The target was a ubiquitin-like domain-containing protein from starfish (Asteroidea).

Target sequence: MSEQVPKQSTDVKDKSNDQILVKVRGQDNSIIQFKIKKGTPFRKLMCAYCEKQGVQLDIMRFRFDGVAIGHNDTPRSIDIEDDDTIEAYMPQTGGQWSRH

Starting nanobody, numbered sequentially: EVQLVESGGGVVQPGGSLRLSCAASGSIFSDIDPAWYRQAPGKQRELVALIDIRGRTKSADSVKGRFTISRVNAKDTVYLQMNSLRPEDTALYYCYMERLFPDFSIIYWGQGTLVTVSS

This is the structural model for those sequences.
């Protein structure tokens, strides 16, 4: 049934060959690292990020390489590469998320 | 907030042994794939060993047969038993944990524990 050469995986992330590492950097320069499949919409990842930040998804904005990212975008649709960084921010509200 | 705390590093002679520990706070252990990485001065961070939730392991060729990764889920802890240590094993050792979700996973890194192998 398998007619291919033996599959070899030497990388810990190779349990699924279509997954990539994506960093999300907040305005405070904190970073959360995610693994996600290239065909998977960012919505759930963004929801998880917002939960950890204590904010609602609809007020947080996400940007890759200066271009806004929607919740239905995928790593493939925005051509993001392994270990690239998405920036997360709240428009007009620098004091709201950090009031120290 | 999940934190990873490494311990067990130190100075040891060639041929000696050390056991590294990494404890996770936050009760995430049921859905994680832990690993150990290391970074020697002037080099890139490299995978040393990993273990999945079912206990299956992989190790870097450079440590195969000498290092053993294990996990104790009841203690939210992963270990690296390091035997027959060599000077080239000198590095900062990092605990890594990947928390699995259906559509993505979250990656956690520890602060590192230093291992020095010298006479």
């Amino acid at each position: 049934m398998s007619e291919q050469v033996p599959k070899q995986s030497t990388d810990v992330k190779d349990k699924s060959n279509d997954q990539i590492l994506v960093k999300v950097r907040g305005q405070d320069n904190s970073i959360i690292q995610f693994k996600i499949k290239k065909g998977t919409p960012f919505r759930k990842l963004m929801c998880a990020y917002c939960e950890k930040q204590g904010v609602q998804l609809d007020i947080m904005r996400f940007r890759f390489d200066g271009v806004a990212i929607g919740h239905n975008d995928t790593p493939r649709s925005i051509d993001i590469e392994d270990d690239d960084t998405i920036e997360a921010y709240m428009p007009q509200t620098g004091g709201q998320w950090s009031r120290h | 907030e999940v934190q990873l705390v490494e311990s067990g590093g130190g100075v040891v002679q060639p041929g000696g042994s050390l056991r590294l520990s990494c404890a996770a706070s936050g009760s995430i252990f049921s859905d994680i794939d832990p690993a150990w990485y290391r970074q020697a001065p002037g080099k890139q961070r490299e995978l040393v060993a990993l273990i999945d939730i079912r206990g299956r392991t992989k190790s870097a060729d450079s440590v195969k047969g000498r290092f053993t990764i294990s996990r104790v889920n009841a203690k939210d802890t992963v270990y690296l038993q390091m035997n027959s240590l060599r000077p080239e094993d000198t590095a900062l050792y990092y605990c890594y944990m990947e928390r699995l979700f259906p559509d993505f996973s979250i990656i956690y890194w520890g602060q590192g524990t230093l291992v020095t192998v010298s006479s």

Every structure and outcome here was computed, and none was confirmed by experiment.

## Trial 1: positions 33 and 105

We begin with two swaps in the nanobody: aspartate 33 to isoleucine in CDR1, and serine 105 to glutamate in CDR3. Asp33 had no stable target contact, while Ser105 formed a backbone hydrogen bond with the target's Lys35.

The pair was predicted to bind more weakly than the starting design, which remained our baseline. Glu105 kept the bond and leaned against Lys35, and Ile33 made no lasting contact. But the pose moved, and the binder's Trp109 lost its hydrogen bond to the target's Gln33, a possible cause of the decline.

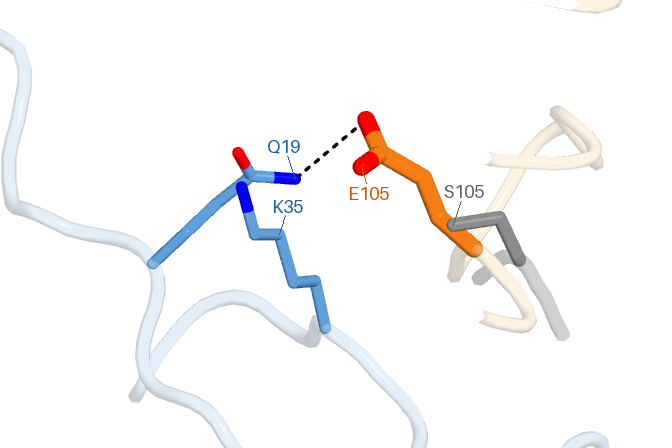
Serine 105 to glutamate near the target's Gln19 and Lys35, with the old side chain gray, the new one orange and target residues blue. Only one of the repeated predictions is pictured each time, with dashes for its possible hydrogen bonds; some don't hold up in repeat predictions, and the text doesn't count them.

## Trial 2: positions 33 and 104

Next came aspartate 33 to asparagine, with phenylalanine 104 to isoleucine in CDR3. Unlike the idle Asp33, Phe104 nestled among the target's Phe34, Ile36, Lys44, Leu45 and Ala48.

Predicted binding was weaker. Asn33 stayed unengaged, and Ile104 no longer reached Lys44 or Ala48. The smaller side chain probably underfilled this largely hydrophobic pocket, though the swaps were not separated.

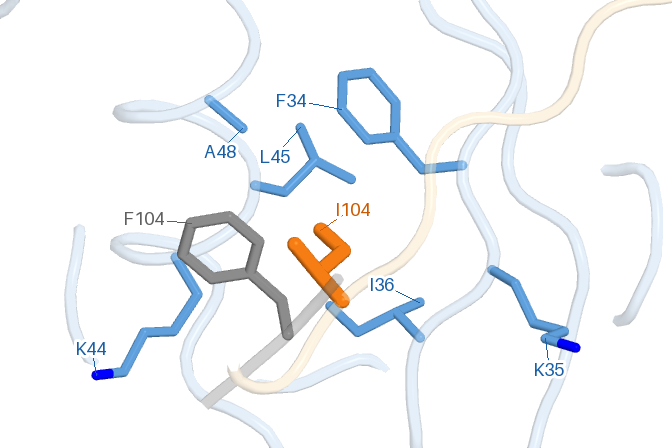
Phenylalanine 104 to isoleucine amid the target's Phe34, Ile36, Lys44, Leu45 and Ala48.

## Trial 3: position 34

Proline 34 to leucine changed a CDR1 residue with no regular target partner.

This design was predicted to bind more tightly and became the baseline. Leu34 had no partner either, so contacts did not explain the gain. The pose shifted, perhaps because removing proline freed the backbone.

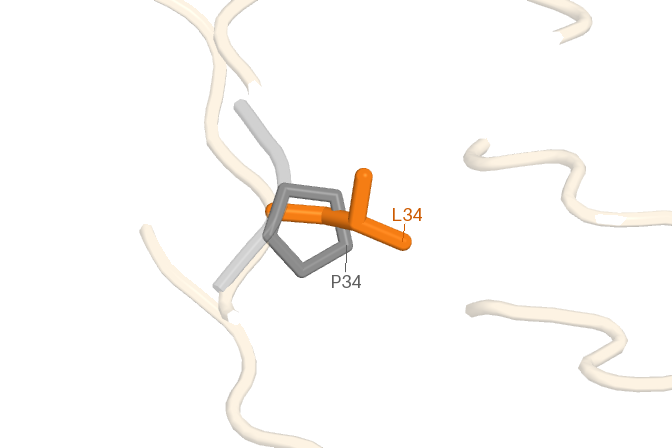
Proline 34 to leucine, with no target residue close enough to draw.

## Trial 4: positions 96 and 99

In CDR3, tyrosine 96 to arginine accompanied arginine 99 to leucine. Tyr96 had hydrogen-bonded to the target's Lys35, while Arg99 held nothing steadily.

The prediction was tighter binding, and both swaps were carried forward. Locally this was puzzling: Arg96 put positive charge near Lys35, Leu99 found no partner, and the binder's Glu98 stopped resting against Lys35. The benefit may have come from the altered pose, in which Phe104 gained contact with the target's Ile36, and Tyr108 a hydrogen bond to its Lys52.

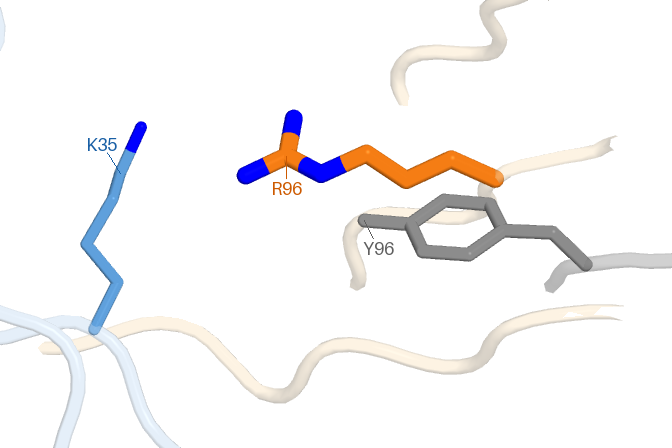
Tyrosine 96 to arginine beside the target's Lys35.

## Trial 5: position 28

Isoleucine 28 to asparagine replaced another CDR1 residue without a lasting hold on the target.

The variant was predicted to bind more weakly. Asn28 was equally uninvolved, and although the pose moved, the contacts offered no explanation.

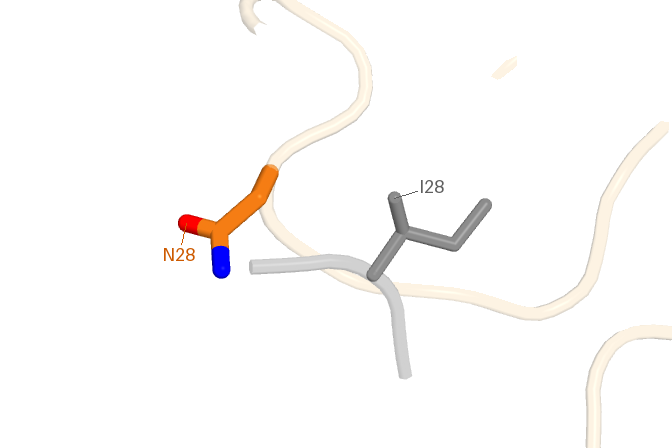
Isoleucine 28 to asparagine, with the old binder overlaid on the new pose and no target residue nearby.

## Trial 6: positions 104 and 107

Phenylalanine 104 to arginine was paired with isoleucine 107 to asparagine. Phe104 occupied the target's pocket, while Ile107, also in CDR3, lay against the target's Gln33 and shared a backbone hydrogen bond with it.

Predicted binding fell sharply, and no reliable arrangement of the complex emerged. Burying a charge in a greasy pocket would be costly, but losing the hydrophobic side chain at 107 may also have mattered.

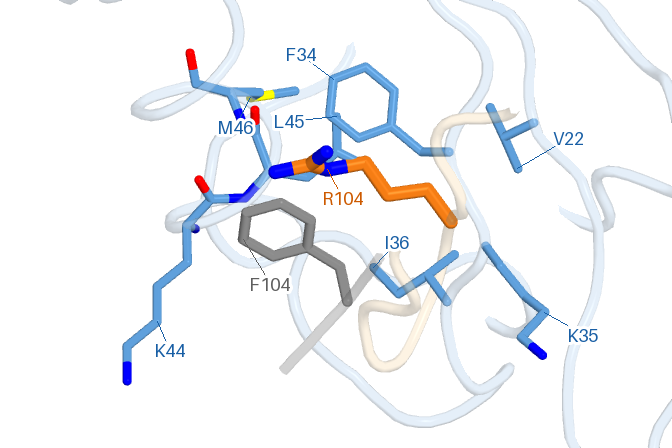
Phenylalanine 104 to arginine, overlaid on the earlier pose near the target's Phe34, Ile36, Lys44 and Leu45.

## Trial 7: position 106

Isoleucine 106 to leucine altered the CDR3 side chain resting on the target's Phe34.

The binder was predicted to hold on more weakly. Leu106 still met Phe34, in a shifted pose. Isoleucine branches nearer the backbone, which may have suited this strand-like stretch better.

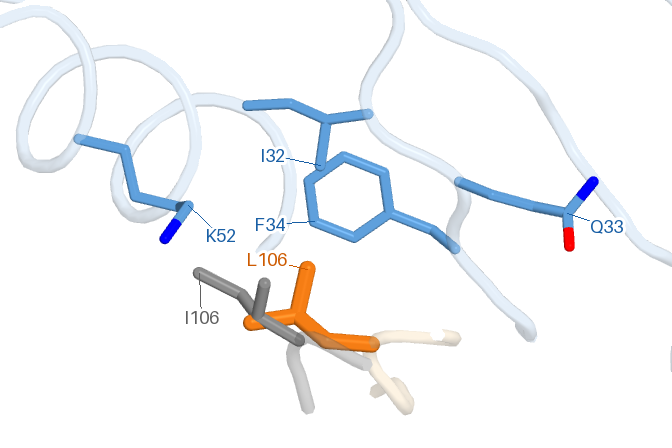
Isoleucine 106 to leucine near the target's Ile32, Gln33, Phe34 and Lys52.

## Trial 8: position 103

Aspartate 103 to glycine removed a CDR3 side chain that lay against the target's Lys44 and formed a salt bridge with it.

Weaker binding was predicted. The pose adjusted and Gly103 found a backbone hydrogen bond to the target's Lys37, which apparently could not replace the charge pair.

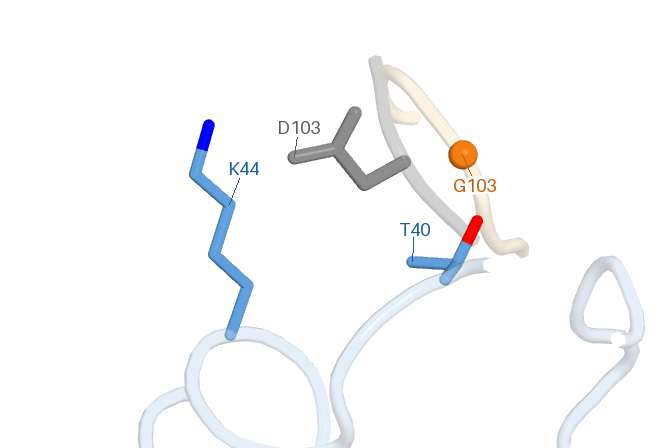
Aspartate 103 to glycine near the target's Thr40 and Lys44.

## Trial 9: positions 103 and 106

Now take aspartate 103 to glutamate, with isoleucine 106 to threonine. The old residues had engaged the target's Lys44 and Phe34, respectively.

This combination was predicted to bind far more weakly. Glu103 touched the target's Thr40 and Lys44 without a salt bridge, and Thr106 only grazed its Ile32, Gln33 and Phe34. Glutamate was perhaps too long, and threonine too small and polar.

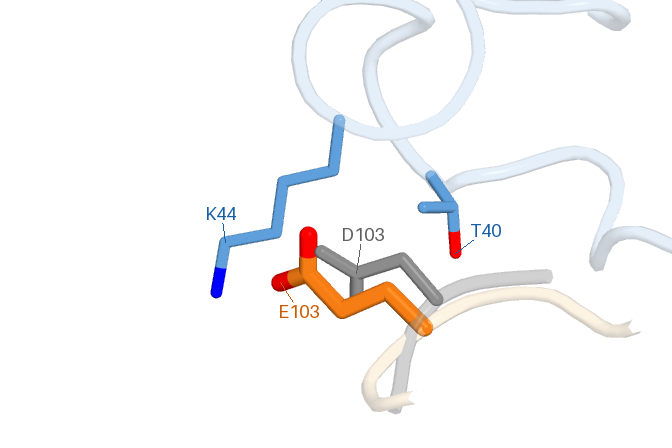
Aspartate 103 to glutamate near the target's Thr40 and Lys44, with the old binder overlaid on the new pose.

## Trial 10: positions 104 and 105

Phenylalanine 104 to tryptophan and serine 105 to tyrosine changed the pocket residue and its neighbor, whose backbone bonded to the target's Lys35.

Much weaker binding was predicted, and the complex could not be modelled with confidence. Either larger ring might have crowded the interface.

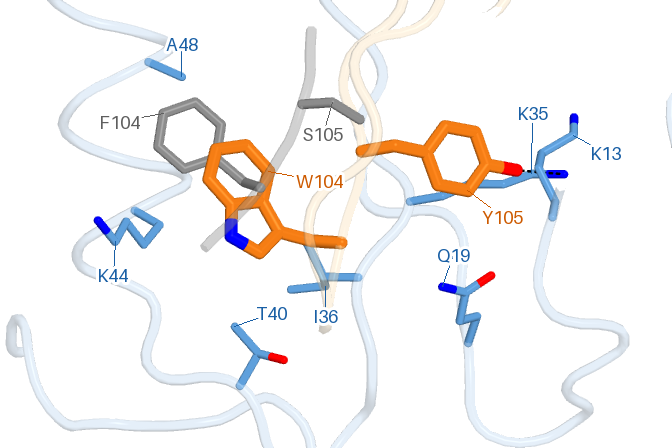
Phenylalanine 104 to tryptophan and serine 105 to tyrosine, with target residues including Lys35, Ile36, Lys44 and Ala48.

## Trial 11: position 108

Tyrosine 108 to arginine replaced the CDR3 residue hydrogen-bonded to the target's Lys52.

It was predicted to bind more weakly. Arg108 placed positive charge near that lysine, so repulsion probably displaced a favorable contact.

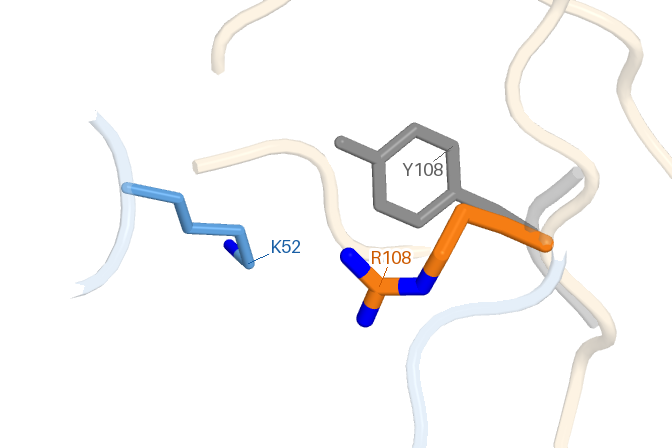
Tyrosine 108 to arginine beside the target's Lys52, with the old binder overlaid on the new pose.

## Trial 12: positions 105 and 107

Serine 105 to proline came with isoleucine 107 to leucine. The old residues' backbones had bonded to the target's Lys35 and Gln33, respectively.

The design was predicted to bind far more weakly, with no trustworthy placement on the target. Proline lacks a backbone amide hydrogen and restricts the chain, so it plausibly disrupted this strand pairing.

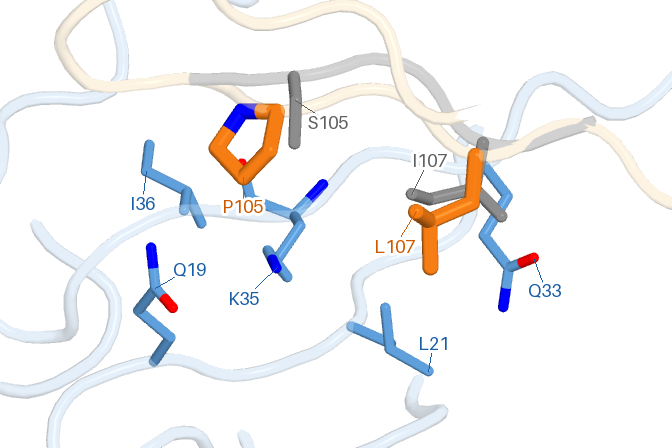
Serine 105 to proline and isoleucine 107 to leucine, overlaid on the earlier pose near the target's Leu21, Gln33 and Lys35.

## Trial 13: positions 96 and 108

Here the swaps were arginine 96 to glutamine and tyrosine 108 to leucine. Arg96 had sat near the target's like-charged Lys35, and Tyr108 had bonded to its Lys52.

Predicted binding was essentially unchanged, so the baseline stood. Neither new residue kept a target contact. Relief from repulsion may have offset the lost hydrogen bond.

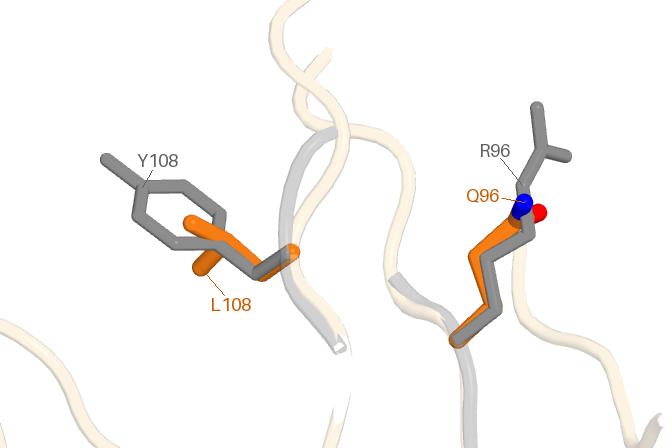
Arginine 96 to glutamine and tyrosine 108 to leucine, with the old binder overlaid on the new pose and no target residue nearby.

## Trial 14: positions 58 and 107

Lysine 58 to glutamate, in CDR2, joined isoleucine 107 to leucine. Lys58 had no consistent partner, while Ile107 held the target's Gln33.

The pair was predicted to bind more tightly and became the baseline. Leu107 preserved both the packing and the backbone bond, pointing to proline as the likelier problem in trial 12. Glu58 reached the target's Val12, and the binder's Glu98 settled against Lys35 again, though also near the target's like-charged Asp14. The added packing may have helped, but neither swap was tested alone.

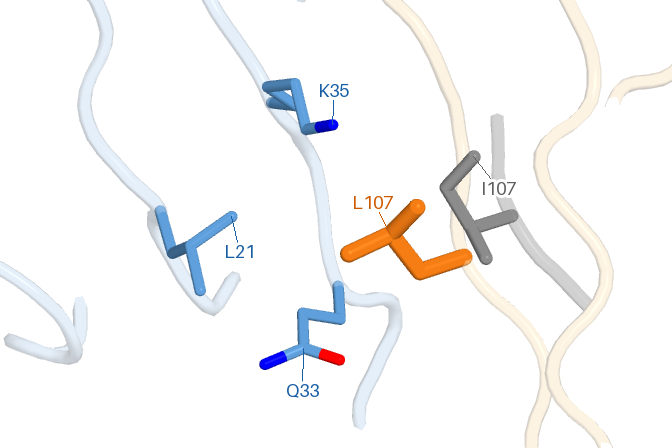
Isoleucine 107 to leucine near the target's Leu21, Gln33 and Lys35.

## Trial 15: positions 103 and 107

Aspartate 103 to tyrosine and leucine 107 to valine changed the partners of the target's Lys44 and Gln33.

Predicted binding became much weaker. Tyr103 touched Lys44 without a salt bridge, while Val107 kept its backbone bond but leaned on the target's Leu21 instead. As the pose moved, the binder's Tyr37 lost its hydrogen bond to the target's Asp14, and Leu47 and Glu58 left the target's Val12. Changes in CDR3 apparently loosened a separate patch too.

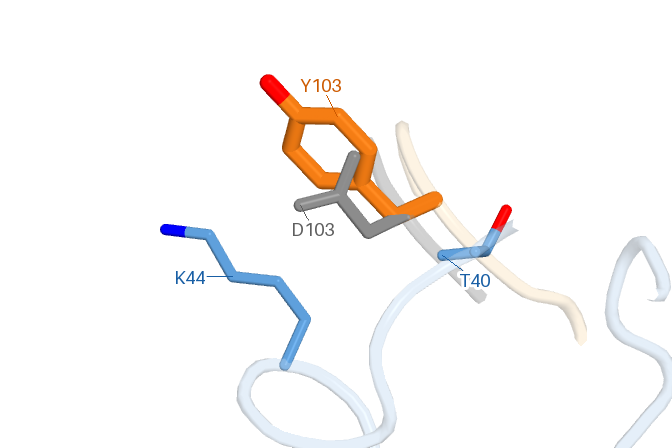
Aspartate 103 to tyrosine near the target's Thr40 and Lys44.

## Trial 16: positions 32 and 33

Isoleucine 32 to serine and aspartate 33 to asparagine changed CDR1 neighbors that lacked stable target contacts.

Tighter binding was predicted, and both were kept. Neither new residue engaged the target, leaving the gain unexplained by contacts.

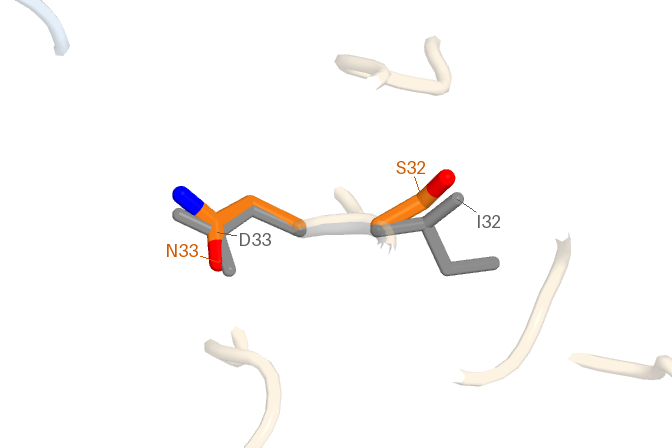
Isoleucine 32 to serine and aspartate 33 to asparagine, with no target residue close enough to draw.

## What the predictions favored

That last design was the best overall, predicted to bind far more tightly than the start through a confidently modelled interface. It carried Ser32, Asn33, Leu34, Glu58, Arg96, Leu99 and Leu107.

Final sequence: EVQLVESGGGVVQPGGSLRLSCAASGSIFSDSNLAWYRQAPGKQRELVALIDIRGRTESADSVKGRFTISRVNAKDTVYLQMNSLRPEDTALYYCRMELLFPDFSILYWGQGTLVTVSS

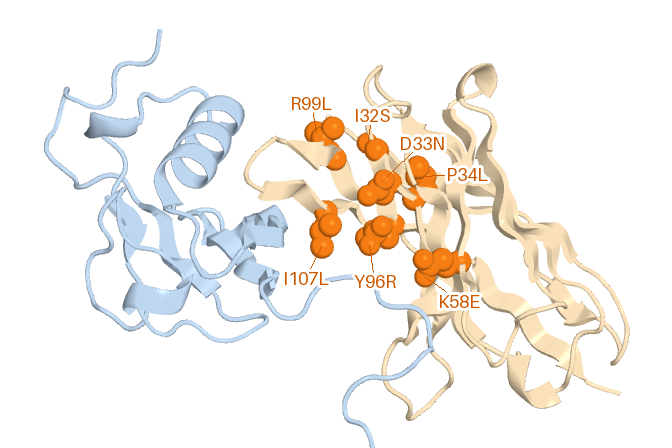
The final complex, with the target pale blue, the binder pale orange and side chains that differ from the start as orange spheres.

The predictions favored a CDR3 that paired its backbone with the target's Gln33 and Lys35, using a small serine at 105 and leucine or isoleucine at 107. They preferred phenylalanine at 104 for the hydrophobic pocket, isoleucine at 106 against the target's Phe34, and a short acid, aspartate, at 103 for its Lys44. The binder's Glu98, Tyr108 and Trp109 supplied polar partners for the target's Lys35, Lys52 and Gln33, respectively.

A second patch gripped the target's loop from Asp11 to Asp14, using the binder's Tyr37, Leu47, Leu50, Glu58 and Asp61, with Arg96 forming a salt bridge to Asp14 in the final model. CDR1 mattered too, but without direct contacts it offered no simple rule.

The predictions argued against positive charge facing the target's Lys52 and against losing the salt bridge to its Lys44. From paired swaps, and so less certainly, they also disfavored a smaller, bulkier or charged residue at 104, proline or a large side chain at 105, and polar replacements at 106 and 107.